# Side-chain swaps in a minibinder against a DUF4253 domain-containing protein

The target is a DUF4253 domain-containing protein from Enterobacterales.

Target sequence: MKQIQNLIENLELCIPGCDSAPMYTPLPTTLEPGTVLDWLYKNLGEQDLMVYEEWTEYSGYTPELKPLKNITLPIDITDFIFNCVENIDWSESNIEPWELPYFIPWLEHINYYLKPHGVRLVNILPFENAYIICLRDDDTLIQKLHLSLEDLGMGINKREPLDQQQVLLELHSIISG

Starting binder sequence: RRFRRRRFRRDFDRDDALAFLEFLENLLEELINESEAGGSDEKSDRKIAALESIIERFMEFLS

This is the structural model for those sequences.
Amino acid sequence: MKQIQNLIENLELCIPGCDSAPMYTPLPTTLEPGTVLDWLYKNLGEQDLMVYEEWTEYSGYTPELKPLKNITLPIDITDFIFNCVENIDWSESNIEPWELPYFIPWLEHINYYLKPHGVRLVNILPFENAYIICLRDDDTLIQKLHLSLEDLGMGINKREPLDQQQVLLELHSIISG
Amino acid sequence: RRFRRRRFRRDFDRDDALAFLEFLENLLEELINESEAGGSDEKSDRKIAALESIIERFMEFLS
């Protein structure tokens, strides 16, 4: 119970525009990660502060989150995908094509362009697909939120900002081994 | 919702694979249509070739 109160406090500190008052009534019924996730999604989703995406259906668009509504980013999704796939030698790849959307650093590249706006997209661990939130780009606050989630068997994938060259290097390192 | 770590290798799911393949096929069709309407250039030719390559590998895997 104190773990949930600590989490709520860190969510309000970290998420621009978060109103934590509704999150106390009701608290989650159990502390199991799936139950806590459903409770997070209900409360933050109702405030336009969390979205769910399946990576295979996510094309790299900027998520529709309240802290981002006045931000326009110069991202060409077609060029981004092309740059990700153009030099893959599939005969020597450690992954199959269907796995690619799970390894493309979609959020990290958006975060490169979000850096001047002082915010960062992250996703909740340990879930396979993406429950995405927008945080203040403050490593100390992000770490505090991450630790409060770790107390519940969850966490934050911090999605460090990556420019196009860094995306390519990271992705091809995974593919080539 | 499946509880998997980001780094775990996941089981093959045909519906998920087909969803991503459909995305790539739509992107390729858009590039081809734009190239035919406005004339091709070297950059668009490379984009088309790259997408054709991954889609071909996809088809081999799914067969």

All structures and binding changes here come from computed predictions of each variant's interface, not from measurements.

## Step 1: F3T, R6Q, R9I, R10S

With F3T, R6Q, R9I and R10S in place, the binder is predicted to hold the target far more loosely. The baseline, meaning the best design so far, remains the starting sequence. In its N-terminal loop, R6, R9 and R10 form salt bridges with target E108, E99 and E128 respectively, while F3 has no stable partner. The variant cannot be placed reliably on the target. Stripping positive charge from a loop facing glutamates is a plausible cause, though no swap is tested alone.

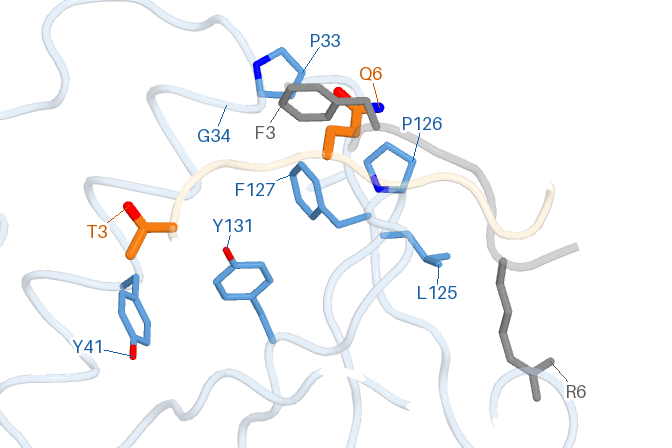
R6Q and F3T, overlaid on the earlier pose near target Y41, P126 and F127, with old side chains gray, new ones orange and target residues blue. Each close-up shows one of several predicted models, with close polar atoms joined by dashes; a bond that most other predictions lack is treated as absent in the text.

## Step 2: R10N, D16F, K47E, A50L

Against the baseline, the R10N, D16F, K47E, A50L variant loses heavily on predicted affinity and is dropped. In the baseline, D16 on helix 1 hydrogen-bonds to target Y102. On helix 2, K47 pairs with target D79, and A50 lies against target F82 and E86. The variant has no dependable bound structure, but phenylalanine cannot supply that hydrogen bond, and a glutamate may repel target D79. The binder also gives up the charge of R10.

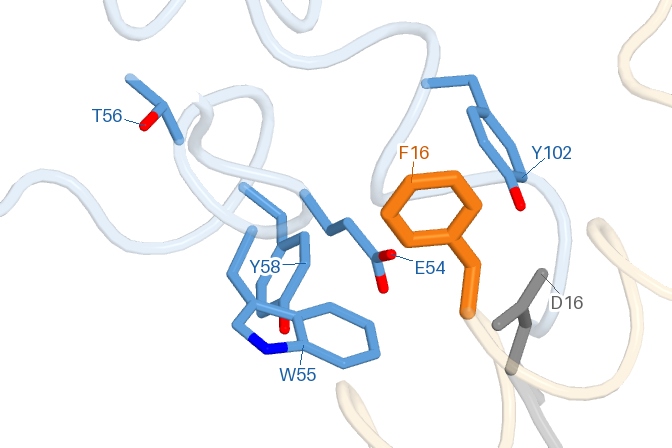
Binder D16F beside target W55, T56 and Y102.

## Step 3: R9V, F12I, F20I

The R9V, F12I, F20I mutant should bind far less avidly than the baseline, which stays. Binder F12 normally rests on target W98, and binder F20 on target L100 and P101. No convincing complex emerges after the swaps. Isoleucine is still hydrophobic but may lack the reach and flat face of these rings, and valine cannot replace the salt bridge from binder R9 to target E99.

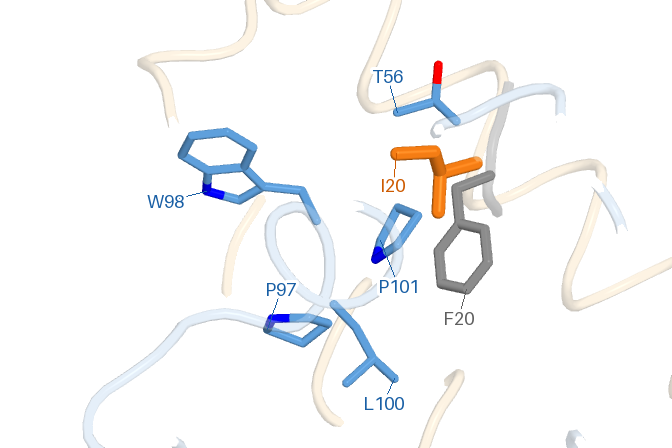
Binder F20I, overlaid on the earlier pose, with target W98, L100 and P101.

## Step 4: R5M, R10L, L51V, I54L

Together, R5M, R10L, L51V and I54L are a large loss for predicted binding, so the set is discarded. Binder R5 and L51 have no consistent target contact to lose. Binder R10, however, meets target Y102 and E128, and binder I54 sits against target V85, W90 and P97. The variant's placement is too uncertain to show whether lost loop charge or reshaped helix packing matters more.

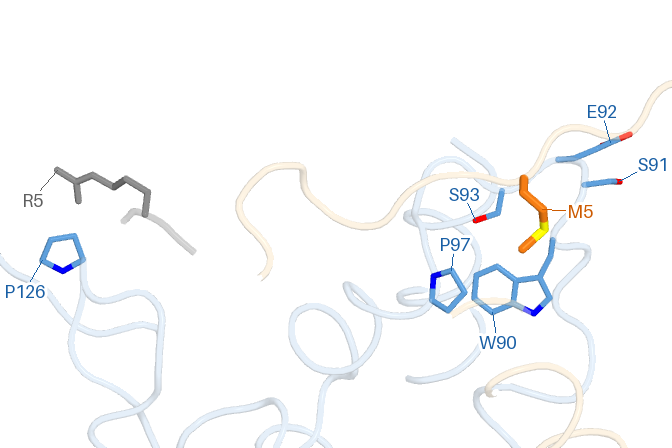
Binder R5M, superimposed on the earlier pose near target W90, E92 and S93.

## Step 5: L51F

Here is the call for L51F: predicted binding is up. The leucine on helix 2 makes no lasting contact with the target, whereas phenylalanine reaches T78, I81 and F82 on a target helix. Binder R46 also gains a salt bridge to target E86. The larger ring probably fills space along a mostly hydrophobic surface that leucine leaves uncovered. As a lone swap, L51F earns the credit, and it joins the baseline.

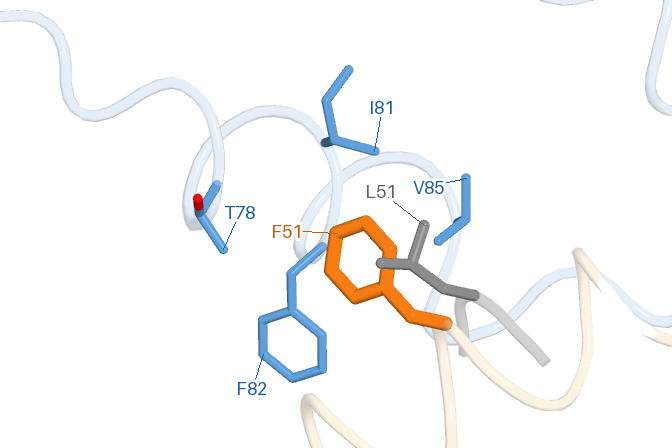
Binder L51F with target T78, I81, F82 and V85.

## Step 6: R4V, A50I, F58W

Once R4V, A50I and F58W are introduced, the binder is expected to bind much more loosely, and the L51F baseline stands. There, binder R4 contacts target E128, partly through a backbone hydrogen bond. Binder A50 touches target F82, and binder F58 covers target P97 and W98. Added bulk on helix 2 could crowd the interface, but the variant gives no trustworthy pose to check this against.

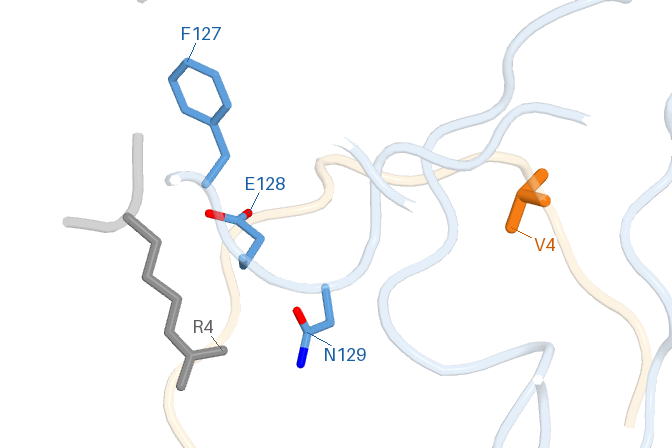
Binder R4V, laid over the earlier pose, beside target F127, E128 and N129.

## Step 7: R9E, A19R, I54W

Compared with the baseline, the R9E, A19R, I54W variant falls far behind on computed affinity and is set aside. Without a credible docked structure, the reasons are inferred. R9E puts a negative charge where arginine pairs with target E99. I54W brings a bulky ring to a site where isoleucine already meets target V85, W90 and P97. A19R adds a long, charged side chain where alanine only grazes target W55.

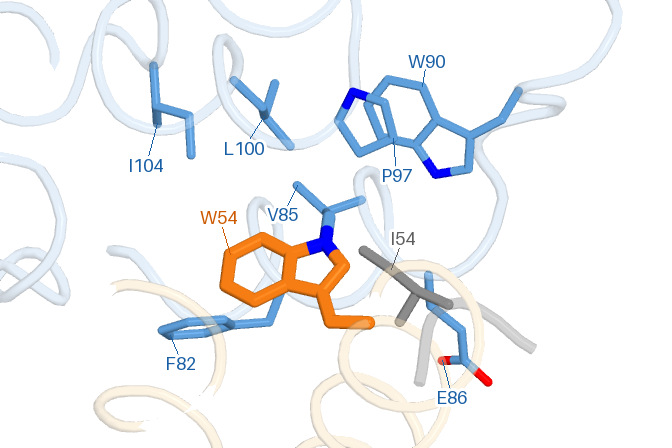
Binder I54W among target V85, W90, P97 and L100.

## Step 8: F20H, L27V, L31M

The F20H, L27V, L31M mutant is predicted to bind much less avidly, leaving the baseline unchanged. These swaps alter the contact face of helix 1, where F20 meets target W55, L100 and P101, L27 meets target I81, and L31 meets target T78. The variant finds no well-defined position. A more polar histidine and a shorter valine may suit this greasy surface poorly, although their effects cannot be separated from that of L31M.

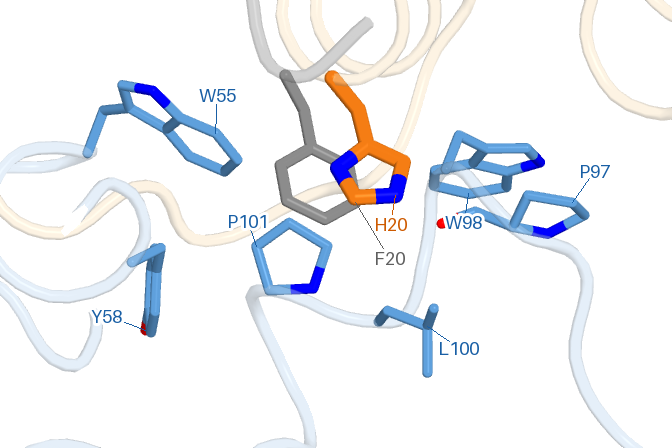
Binder F20H, overlaid on the earlier pose, with target W55, Y58, L100 and P101.

## Step 9: A19I, G38E, A50T

The combination of A19I, G38E and A50T is a gain for predicted binding and becomes the baseline. Binder I19 now sits against target W55, which alanine only brushed. Binder T50 keeps the contact with target F82 and adds V85, while binder E38, like the glycine before it, has no regular partner on the target. Modest growth at the two alanines plausibly closes gaps, but the pose also shifts and no swap is isolated.

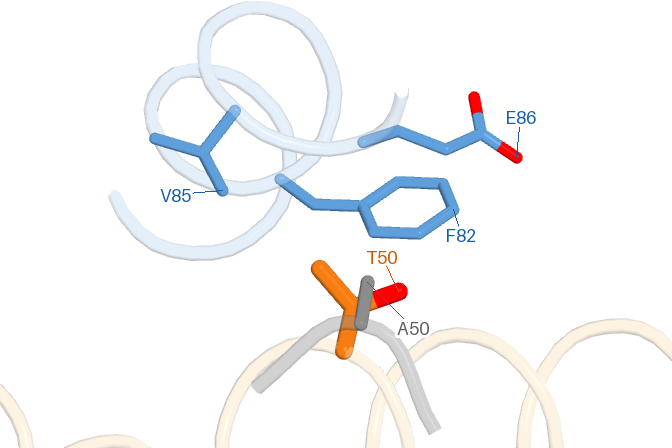
Binder A50T next to target F82, V85 and E86.

## Step 10: F8L, R10K, F20V, T50I

The call for F8L, R10K, F20V and T50I is that modelled binding is sharply down, so none is kept. In the baseline, F8 lies against target E128, R10 skims target W98, and T50 meets target F82 and V85. Shrinking binder F20 to valine may pull it away from target L100 and P101. That remains a guess, since the swaps come together and the variant's binding mode is unresolved.

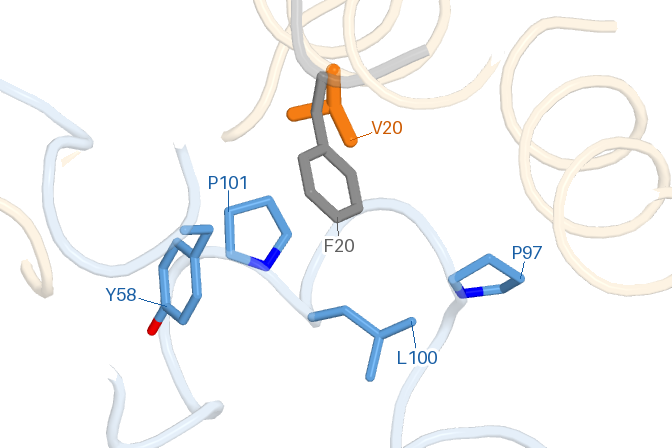
Binder F20V, superimposed on the earlier pose, with target Y58, P97, L100 and P101.

## Step 11: R9S, F12Q, I19A

With R9S, F12Q and I19A, the binder is predicted to grip far more loosely, and the baseline holds. Binder R9 has no persistent contact in this baseline, so the more visible costs lie elsewhere. F12Q replaces the ring on target W98 with a polar amide, and I19A trims the side chain on target W55. Poorer coverage of these tryptophans may be why no reliable complex appears.

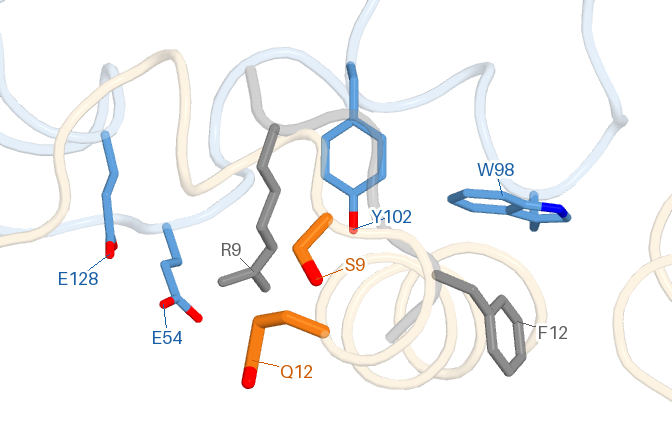
Binder R9S and F12Q, laid over the earlier pose, near target W98, Y102 and E128.

## Step 12: R1P, K43Y, I54L, F58L

Against the baseline, the R1P, K43Y, I54L, F58L variant wins on predicted affinity, and all four swaps carry forward. Binder K43 has no firm contact just before the swap, whereas Y43 hydrogen-bonds to target D79 and leans on target F82. Binder L54 keeps target V85 and W90 while trading P97 for L100. Binder L58 retains target W98 but loses P97, and binder position 1 stays unengaged.

Tyrosine's ring and hydroxyl seem well matched to neighbouring aromatic and acidic residues, though the gain belongs to the whole set. I54L also appears in step 4, which shows that a losing set can contain a usable swap.

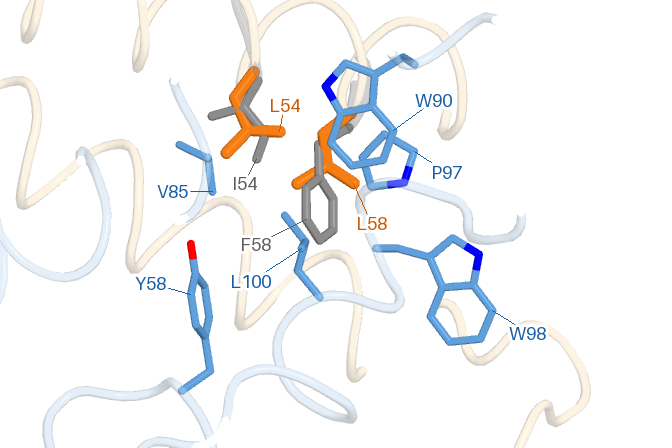
Binder I54L and F58L with target V85, W90, P97, W98 and L100.

## Step 13: F3R, I19A, T50A, F61E

The F3R, I19A, T50A, F61E mutant should bind far less avidly than the new baseline and is not retained. Binder A19 leaves target W55 and only grazes T56, while binder A50 exchanges target F82 and V85 for E86. F61E removes the packing on target E96 and W98, and binder position 3 is unengaged either way. The pose moves, taking binder F20 and F23 off target Y58, and F23 off target I81 too. Lost hydrophobic contact on both helices is the likely explanation.

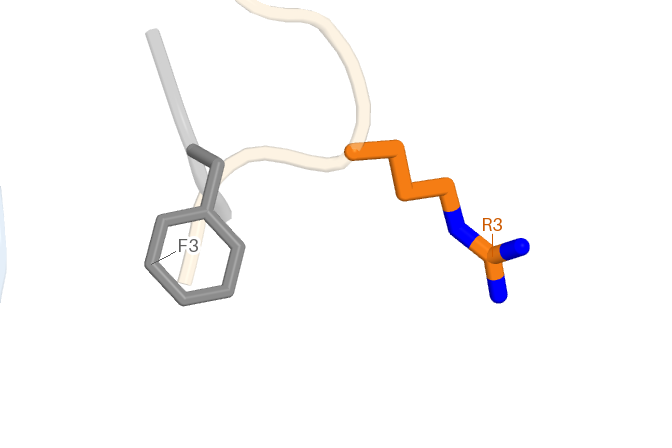
Binder F3R, with the old binder overlaid on the new pose and no target residue near enough to draw.

## Step 14: R2P

R2P is roughly binding-neutral in the prediction, and the baseline keeps R2. Neither arginine nor proline engages the target consistently from this end of the loop, which probably explains the tolerance. Binder F23 loses its contact with target Y58 at no evident cost.

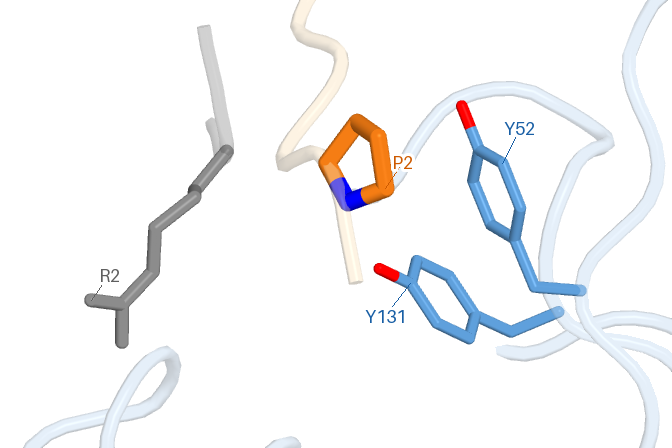
Binder R2P near target Y52 and Y131, with the old binder laid over the new pose.

## Step 15: R57I

For R57I, the call is that predicted binding is steeply down, so arginine stays. Binder R57 on helix 2 lies against target W90, a contact that isoleucine does not keep. The binder shifts, its D16 loses the hydrogen bond to target Y102, and its F20 and F23 leave target Y58. Arginine's long chain and flat, charged tip suit a tryptophan ring, and this contact may help set the position of the whole binder.

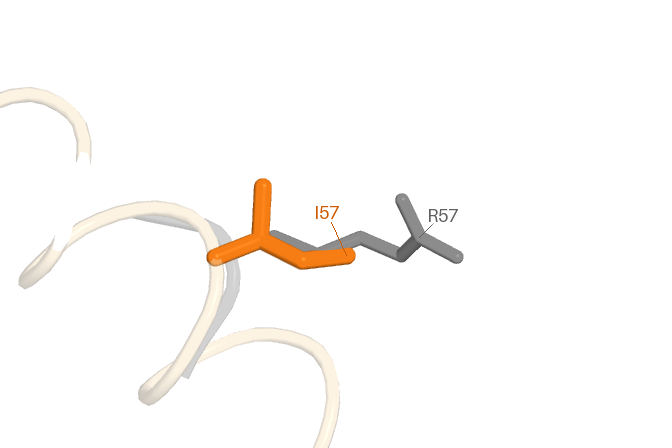
Binder R57I, with the old binder superimposed on the new pose and no target residue within drawing range.

## Step 16: F3H, F23L, T50V

Once F3H, F23L and T50V are made, the binder is expected to bind about as before, and the baseline is not replaced. Binder L23 only brushes target Y58, S59 and I81, where phenylalanine makes fuller contact. Binder V50 keeps target F82 and trades V85 for E86, while binder position 3 remains free. As the pose shifts, binder F20 leaves target Y58 and binder Y43 loses its hydrogen bond to target D79. The contacts do not explain why these losses cost so little.

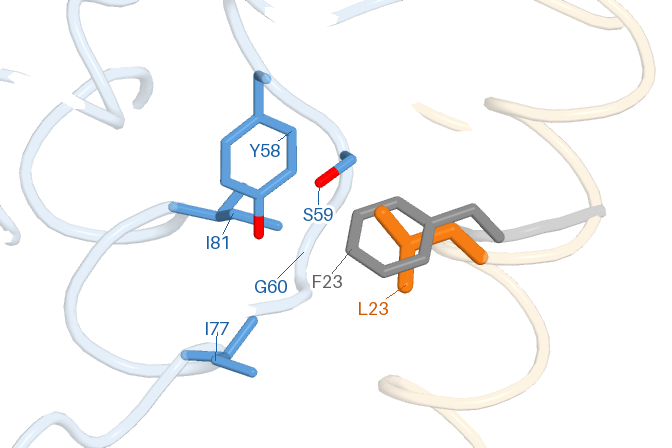
Binder F23L beside target Y58, S59 and I81.

## Step 17: F20I

Set against the baseline, F20I loses by a wide margin on predicted affinity and is dropped. Phenylalanine spans target Y58, L100 and P101, whereas isoleucine just skims target P97. The binder moves, separating its D16 from target Y102, its F23 from target Y58 and its F51 from target T78. This isolates a swap from step 3 and suggests that the site needs a large nonpolar ring, consistent with the losing sets containing F20H and F20V.

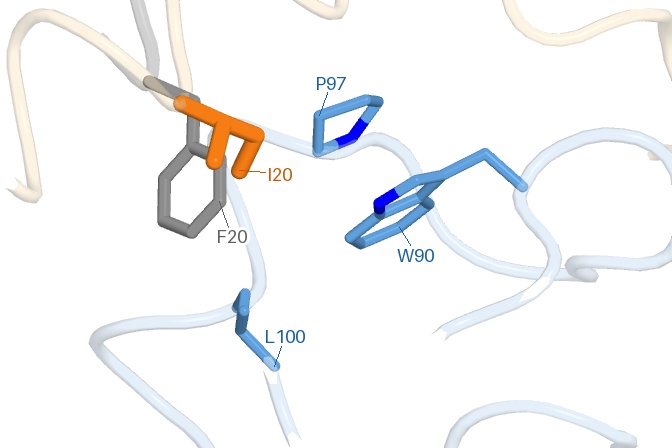
Binder F20I with target W90, P97 and L100, the old binder overlaid on the new pose.

## The design with R1P, A19I, G38E, K43Y, A50T, L51F, I54L and F58L

The best design overall is the baseline from step 12, which also carries the swaps from steps 5 and 9. It is predicted to bind far better than the start, with a confidently modelled interface.

Final binder sequence: PRFRRRRFRRDFDRDDALIFLEFLENLLEELINESEAEGSDEYSDRKIATFESLIERLMEFLS

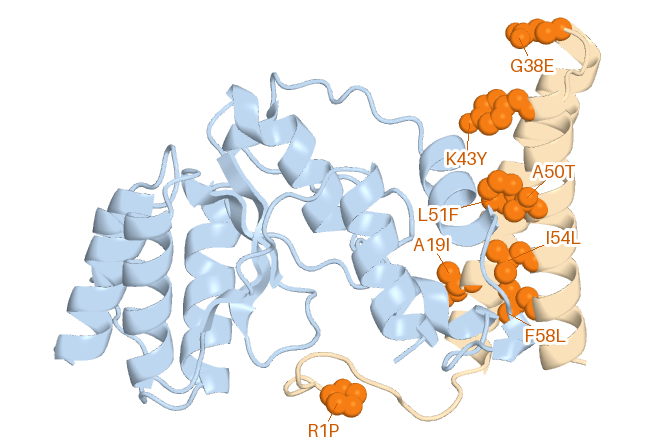
The whole final complex, with the target pale blue, the binder pale orange and side chains that differ from the start as orange spheres.

## What this target wants from a binder

The predictions favor broad hydrophobic coverage from both binder helices. Single swaps give the clearest evidence for three binder residues: F20 against target Y58, L100 and P101, F51 against target T78, I81 and F82, and the long R57 against target W90.

Grouped swaps support binder I19 on target W55, a modestly sized T50 on target F82 and V85, Y43 beside target D79, and L54 on target V85, W90 and L100. Binder F12, L58 and F61 cover target W98. Around this core, the favored design pairs its R9, R46 and K47 with target E99, E86 and D79 respectively. Binder position 2 tolerates proline, and L23 and V50 are tolerated alongside H3.

The predictions argue most directly against isoleucine at binder positions 20 and 57. Less certainly, because the swaps come in sets, they disfavor stripping several loop arginines, placing acids opposite target acids, putting polar side chains in place of the rings on target W98, and adding much bulk at binder positions 50, 54 or 58.